# Designing a minibinder for tRNA-dihydrouridine synthase

The target is tRNA-dihydrouridine synthase from an uncultured Campylobacter sp., possibly a single domain of it.

Target sequence: EIKTGERASDALKREVVLYHFSQMLSHYGSHGVAIFRKHLHEYSKGRENAASFREQINHVTTESEMTRLIEKFFS

Starting binder: PNAASVLREFRSILRKARREAIKAGNTRAARQFRELINSKEIEQLIKRLFKFLKKDYPGLSEKEAEIEANILRTAILPYARALVAEVLAENAN

The two are predicted to dock like this:
Amino acid sequence: EIKTGERASDALKREVVLYHFSQMLSHYGSHGVAIFRKHLHEYSKGRENAASFREQINHVTTESEMTRLIEKFFS
Amino acid sequence: PNAASVLREFRSILRKARREAIKAGNTRAARQFRELINSKEIEQLIKRLFKFLKKDYPGLSEKEAEIEANILRTAILPYARALVAEVLAENAN
Repeated sequence: EIKTGERASDALKREVVLYHFSQMLSHYGSHGVAIFRKHLHEYSKGRENAASFREQINHVTTESEMTRLIEKFFS
Repeated sequence: PNAASVLREFRSILRKARREAIKAGNTRAARQFRELINSKEIEQLIKRLFKFLKKDYPGLSEKEAEIEANILRTAILPYARALVAEVLAENAN
């Protein structure tokens, strides 16, 4: 049996990241994309391919592209 | 909200579900709820999320930190309910 708590923790992190981003957009509008980069740097620590992810998001200015990168990296 | 209070609320939701599973004779669900309640991975994640807001954002105003703490609570607690539904669905047979 796989570790239910470990799988649940990974899924919770993904949900928190996505919800947090959506709320930053709600509060700050399009500026939320750039502001959230710092949060994503912290959320990405310790994960495989984190350095590449961090480089990718530093160039992103749109909600749709950022959402795509988040969903792919935190899948 | 803070890590301790949110973790307590998260666990309270799971403990209520575990009591209902035991009452219904669903021992597999009850065991999975216990594993989630005692998960060090979930506990550590919640603690890290709130620690990050408090310590690692020196440019974040106290008001902004409070807003983001509430965002975290709002994301975390509904997920506890989603976990309950998932465990029950997985162990319905």

All structures here are predicted, and each outcome comes from comparing modelled interfaces, not from measurement.

## Step 1: D56→L, P78→K, Y79→F

Q: What happens when the starting binder takes D56→L in helix 3, with P78→K and Y79→F in helix 4?

A: The variant outperforms the start in silico and becomes the baseline for further changes. D56 sat near the target's E42, acid beside acid, whereas leucine removes that like charge and packs against target K38 and H39. F79 gives up tyrosine's hydrogen bond to the backbone of target A8 but still covers A11, L12 and E15. K78 makes no lasting contact. Relief of repulsion is a plausible cause, though no change is tested alone.

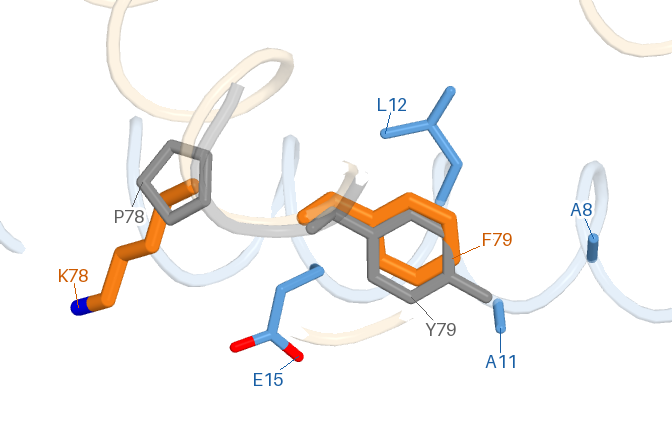
Binder changes Y79→F and P78→K appear with target A8, A11, L12 and E15, with old side chains gray, new ones orange and target residues blue. Dashes in these pictures mark polar contacts in a single prediction; some don't hold up in repeat predictions, and the text doesn't count them.

## Step 2: E41→Y, L56→S

Q: How does the binder fare with E41→Y and L56→S, both in helix 3?

A: It underperforms in silico, so the baseline stays. Y41 keeps glutamate's contacts with target G5, E6 and S9. S56 trades packing against target K38 and H39 for a hydrogen bond to H39, which may be poor compensation for leucine's nonpolar surface.

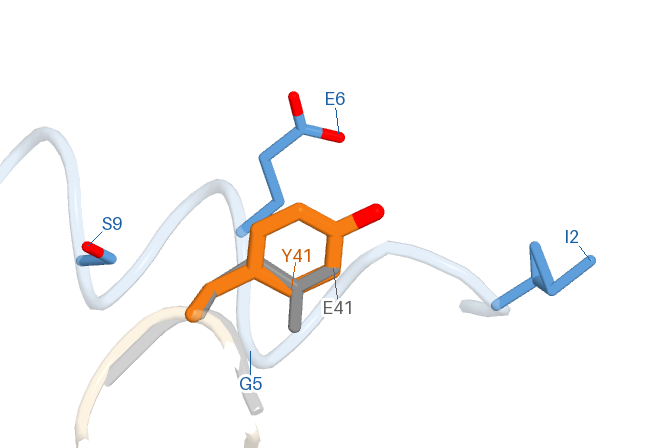
Binder change E41→Y is shown with target I2, G5, E6 and S9.

## Step 3: L45→E, E68→A, F79→Q

Q: What follows from L45→E in helix 3, plus E68→A and F79→Q in helix 4?

A: This design underperforms the baseline by a wide margin. Alanine cannot replace E68's hydrogen bonds to target H20 and H39, or its packing against M24. E45 loses touch with target S9, and Q79 with E15. Both also put polar groups against the target's hydrophobic L12, so all three changes could contribute.

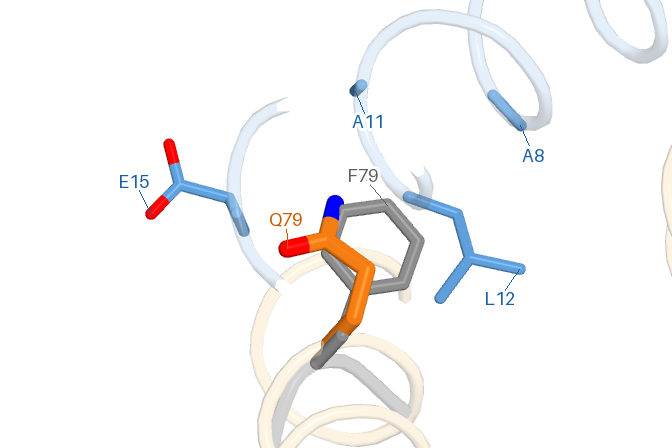
Binder change F79→Q is shown with target A8, A11, L12 and E15.

## Step 4: E35→D, S39→L, F79→I

Q: What about E35→D in binder helix 2, S39→L in the following loop, and F79→I?

A: The result is severe underperformance in silico. D35 loses a faint contact with target T4, while L39 settles against G5. I79 still meets target L12 and E15 but misses A11, suggesting that a branched side chain covers this patch less well than a flat ring. The binder's E64 also loses its hydrogen bond to target Y28.

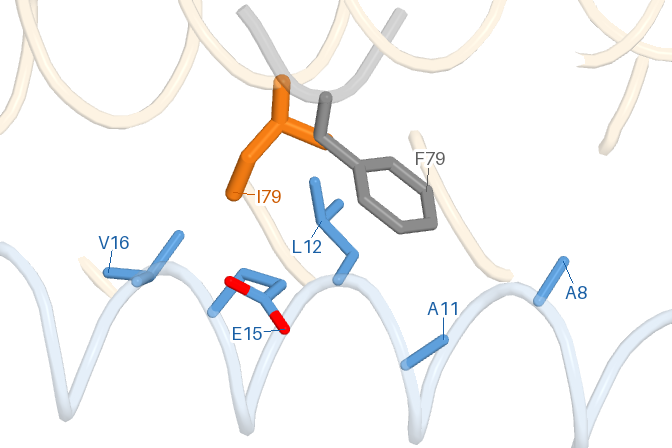
Binder change F79→I is shown with target A8, A11, L12, E15 and V16.

## Step 5: E68→G, A75→S

Q: How do E68→G and A75→S in binder helix 4 compare with the baseline?

A: Together they underperform it heavily. S75 lies against target V16 and Y19 just as alanine did, but G68 loses every contact with H20, M24 and H39. Those missing interactions are the likelier cause, and glycine may also loosen the helix.

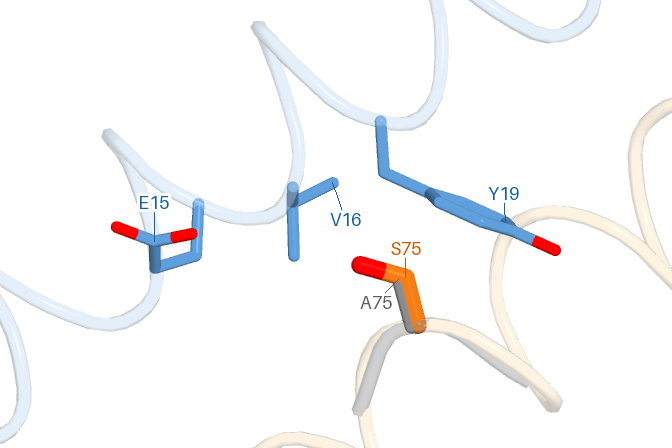
Binder change A75→S is shown with target E15, V16 and Y19.

## Step 6: K23→A, P58→K, A75→G

Q: What comes of K23→A in binder helix 1, P58→K in a loop, and A75→G?

A: The design outperforms the baseline in silico and replaces it, carrying all three changes forward. Positions 23 and 58 have no steady contact with the target before or after. G75 only grazes target V16 and Y19, where alanine packed, and the binder's K78 now reaches Y19. Removing the methyl group may let helix 4 sit closer, although the other changes could act through the binder's fold.

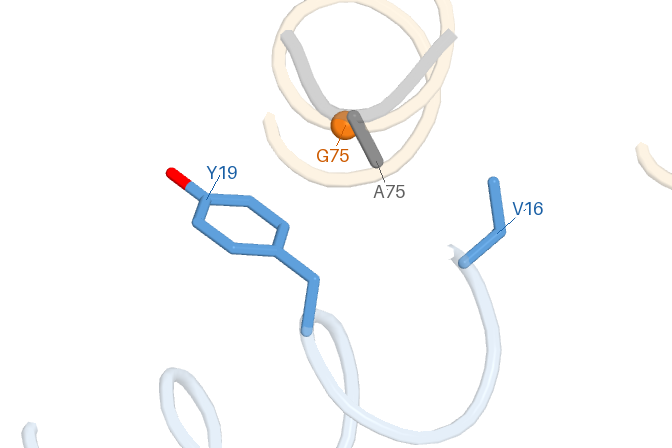
Binder change A75→G is shown with target V16 and Y19.

## Step 7: F10→V, G75→N, F79→L

Q: What is the effect of F10→V in binder helix 1, combined with G75→N and F79→L?

A: The variant drastically underperforms, and no reliable bound arrangement is predicted. That leaves only the old contacts to reason from. Asparagine may crowd target V16 and Y19, and leucine may not match F79's coverage of A11, L12 and E15. F10 had no regular target contact, but shrinking it could disturb the binder itself.

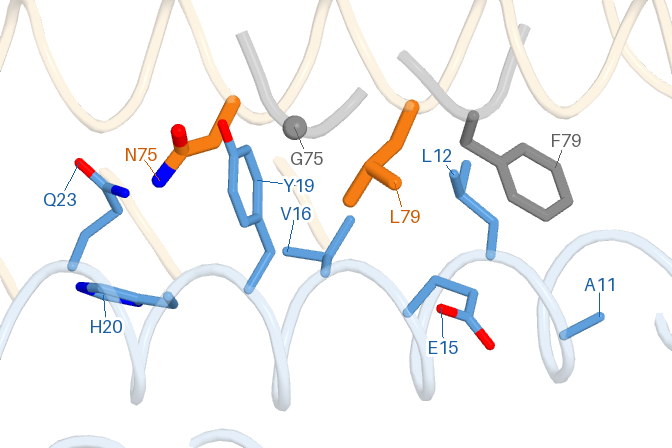
Binder changes F79→L and G75→N are shown with target A11, L12, E15, V16, Y19, H20 and Q23.

## Step 8: L56→E, I71→N

Q: How does the binder respond to L56→E in helix 3 and I71→N in helix 4?

A: It underperforms badly in silico, with its placement on the target uncertain. L56 had packed against target K38, H39 and E42, and I71 against Y19, H20 and Q23. Two hydrophobic contacts turn polar at once, and E56 probably brings back repulsion with E42.

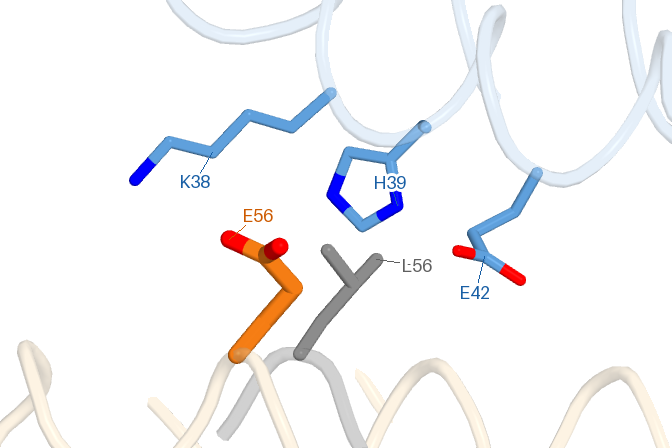
Binder change L56→E is shown with target K38, H39 and E42.

## Step 9: E35→D, K55→L, E68→K

Q: What do E35→D, K55→L and E68→K, in binder helices 2, 3 and 4, do together?

A: They produce a design that greatly underperforms the baseline. The binder shifts on the target. K68 merely brushes target Y19 and Q23, abandoning the hydrogen bonds to H20 and H39, which likely suit an acceptor such as glutamate better than lysine. L55 forfeits a salt bridge to target E42, and D35 loses contact with E1.

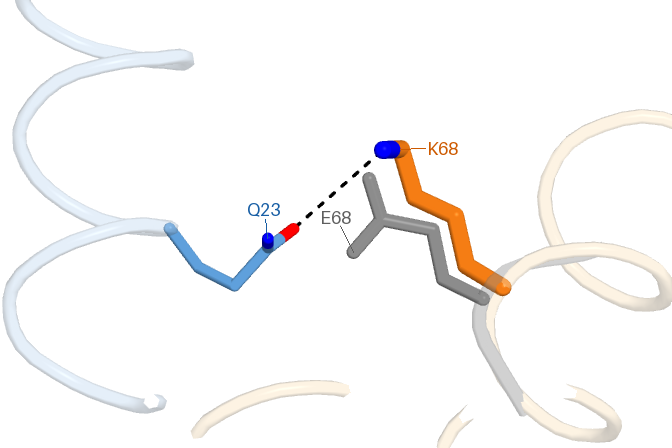
Binder change E68→K is shown with target Q23, the old binder laid onto the new pose.

## Step 10: L36→M, L56→I, F79→N

Q: Where do L36→M in binder helix 2, L56→I and F79→N leave the design?

A: It underperforms in silico. M36 makes firmer contact with target A8, but the other positions cover less. I56 keeps only H39 from the target's K38, H39 and E42, and N79 keeps only L12 from A11, L12 and E15. The lost packing probably outweighs the gain.

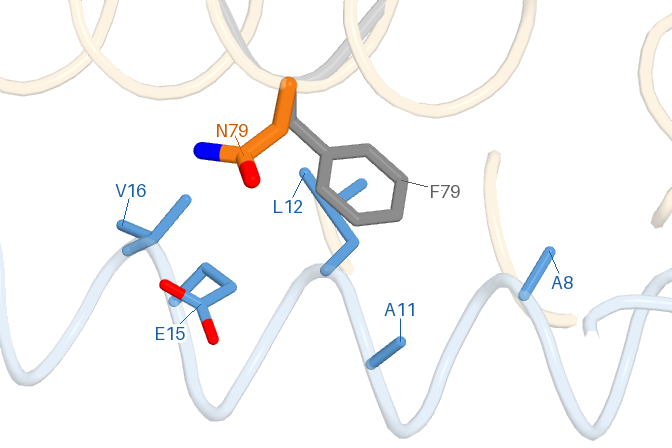
Binder change F79→N is shown with target A8, A11, L12, E15 and V16.

## Step 11: E35→Y, G75→N

Q: What happens with E35→Y and G75→N in the binder?

A: Underperformance is again large. The binder adopts a different position, with Y35 against target E6 instead of E1 and N75 scarcely reaching Y19. Binder E41 and I42 both lose target S9. G75→N is common to this step and step 7, which suggests crowding at position 75 without proving it.

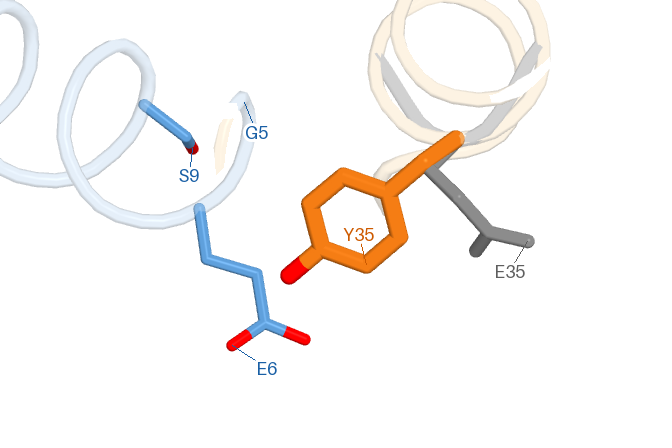
Binder change E35→Y is shown with target G5, E6 and S9, the old binder laid onto the new pose.

## Step 12: F10→Y, E35→N, I67→L

Q: How does the binder do with F10→Y, E35→N and, in helix 4, I67→L?

A: It roughly matches the baseline in silico, and the changes are not kept. L67 rests against target H27, which isoleucine only skimmed, N35 lets go of E1, and Y10 stays off the interface. Either these peripheral contacts matter little or their effects cancel.

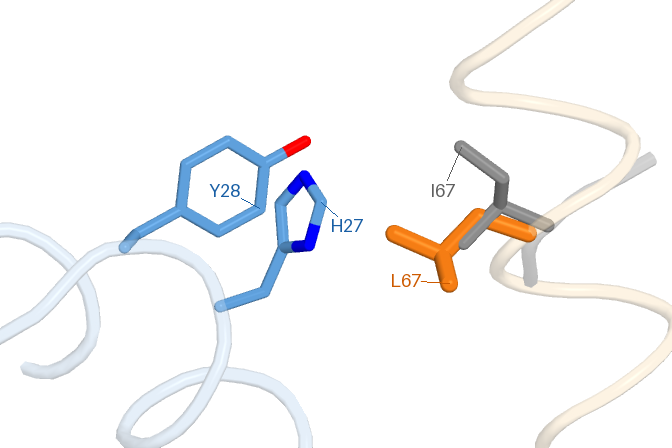
Binder change I67→L is shown with target H27 and Y28.

## Step 13: F52→K, L56→E

Q: What results from F52→K and L56→E in binder helix 3?

A: The pair underperforms the baseline. K52 keeps the packing against target E42 and Y43 and adds a hydrogen bond to the E42 backbone. E56 still touches target K38 and H39 but puts a negative charge near E42, a likely penalty. Because L56→E is compatible with a defined complex here, I71→N probably contributed to the larger drop in step 8.

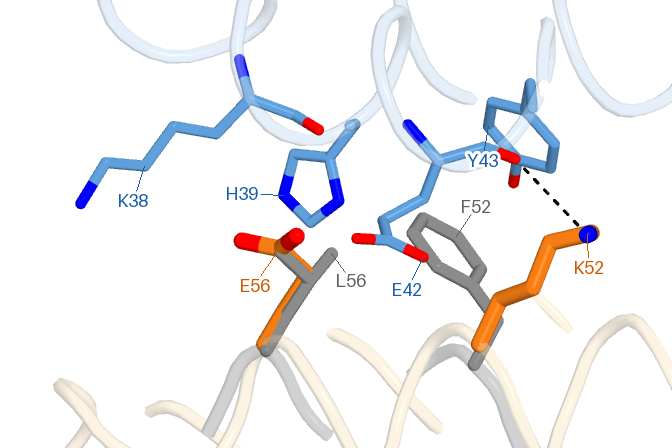
Binder changes L56→E and F52→K are shown with target K38, H39, E42 and Y43.

## Step 14: K55→Y, T74→W, G75→V

Q: What if the binder takes K55→Y, with T74→W and G75→V in helix 4?

A: In silico, it underperforms by a long way. Y55 loses the salt bridge to target E42, and W74 loses threonine's contact with Y19. V75 does pack against Y19, but binder E68 no longer hydrogen-bonds to target H39. The added bulk may be prying helix 4 out of place.

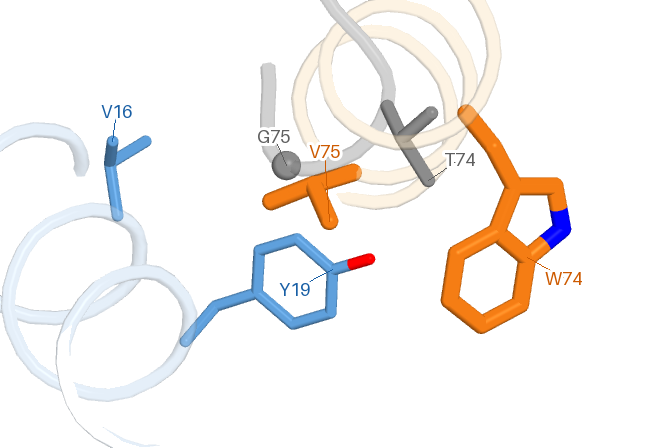
Binder changes G75→V and T74→W are shown with target V16 and Y19.

## Step 15: S39→P, F52→I

Q: How do S39→P in the binder's loop and F52→I in helix 3 turn out?

A: This variant outperforms the baseline in silico, and both changes carry forward. P39 packs against target G5, which serine hardly reached, and I52 preserves the contacts with E42 and Y43. Binder I42 also gains target A8 and L12. Proline may steady the loop leading into helix 3, but the two contributions cannot be separated.

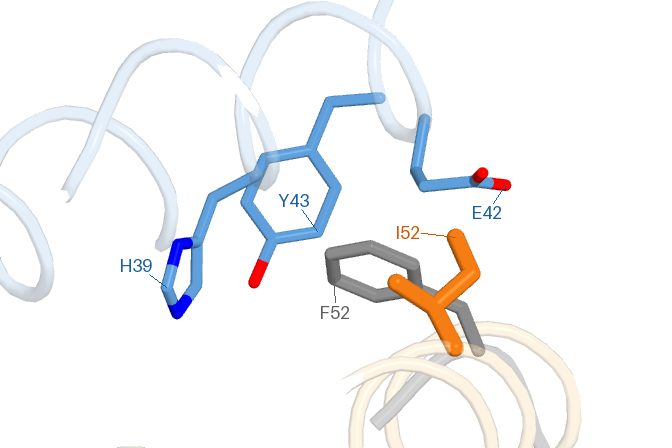
Binder change F52→I is shown with target H39, E42 and Y43.

## Step 16: E41→L, G75→A, I76→M

Q: What is the outcome of E41→L, with G75→A and I76→M in binder helix 4?

A: The design strongly underperforms the baseline. L41 stays against target G5 and E6, but the backbone hydrogen bond to S9 disappears, as does binder P39's contact with G5. A75 packs against target V16 and Y19, and M76 adds V16 to its L12 contact. Alanine was accommodated in earlier baselines, so it is unlikely to explain the whole drop, and the contacts give no clear answer.

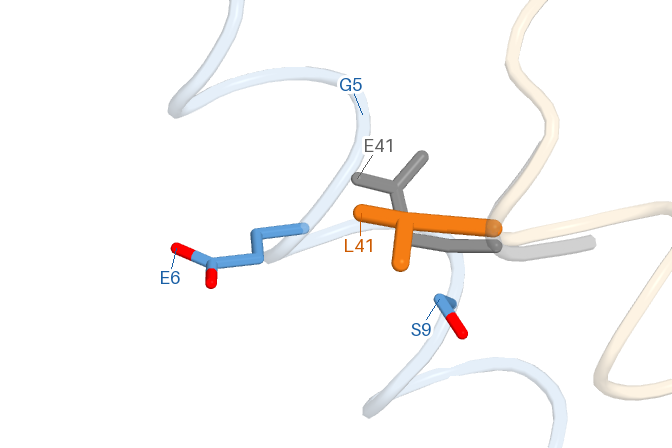
Binder change E41→L is shown with target G5, E6 and S9.

## Step 17: E41→Y, G75→V, F79→W

Q: How does the binder fare with E41→Y, G75→V and F79→W?

A: It underperforms sharply in silico. The whole binder moves: Y41 leaves target G5, E6 and S9 for K13, V75 meets Y19 and H20, and W79 exchanges A11, L12 and E15 for V16. Y41 kept the original contacts in step 2, so the extra bulk at 75 or 79 is the likelier cause of the displacement.

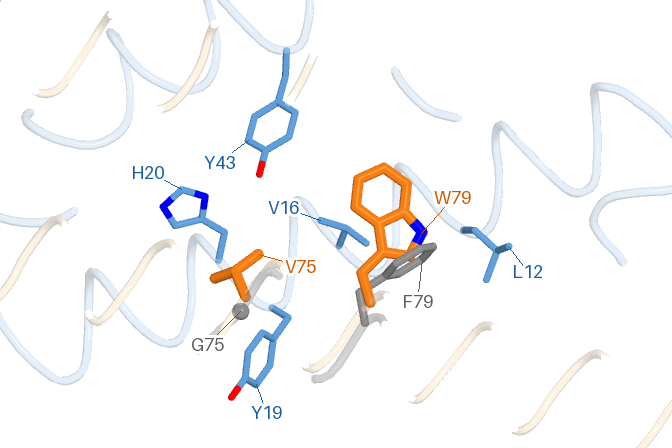
Binder changes F79→W and G75→V are shown with target L12, V16, Y19, H20 and Y43, the old binder laid onto the new pose.

## The final design

The best design overall comes from step 15. It far outperforms the start in silico, and its interface is predicted with confidence. It carries K23→A, S39→P, F52→I, D56→L, P58→K, A75→G, P78→K and Y79→F.

Final binder: PNAASVLREFRSILRKARREAIAAGNTRAARQFRELINPKEIEQLIKRLFKILKKLYKGLSEKEAEIEANILRTGILKFARALVAEVLAENAN

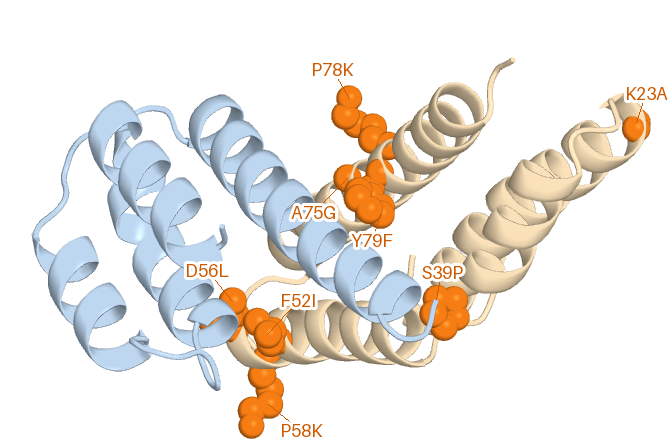
The final complex shows the target in pale blue and the binder in pale orange, with side chains that differ from the start as orange spheres.

## What this target wants from a binder

The predictions favor an interface carried by binder helices 3 and 4, though every change was tested alongside others. Hydrophobic side chains do much of the work: binder I42, L45 and I76 gather around target L12, I52 meets Y43, L56 covers K38 and H39, and I71 lies against Y19, H20 and Q23. Phenylalanine appears to suit position 79, spanning target A11, L12 and E15. Position 75 favors minimal bulk opposite target V16 and Y19, with glycine in the best design and alanine tolerated earlier.

Among polar contacts, the predictions favor binder E68 hydrogen-bonding to target H20 and H39, K55 pairing with E42, and the backbone hydrogen bond between binder E41 and target S9. Proline fits the loop at binder position 39.

They disfavor an acid at binder position 56 near target E42, any tested replacement for E68, and valine or asparagine at 75. Designs with polar residues at 45 or 71, or with smaller, polar or bulkier substitutes for F79, also underperform in silico.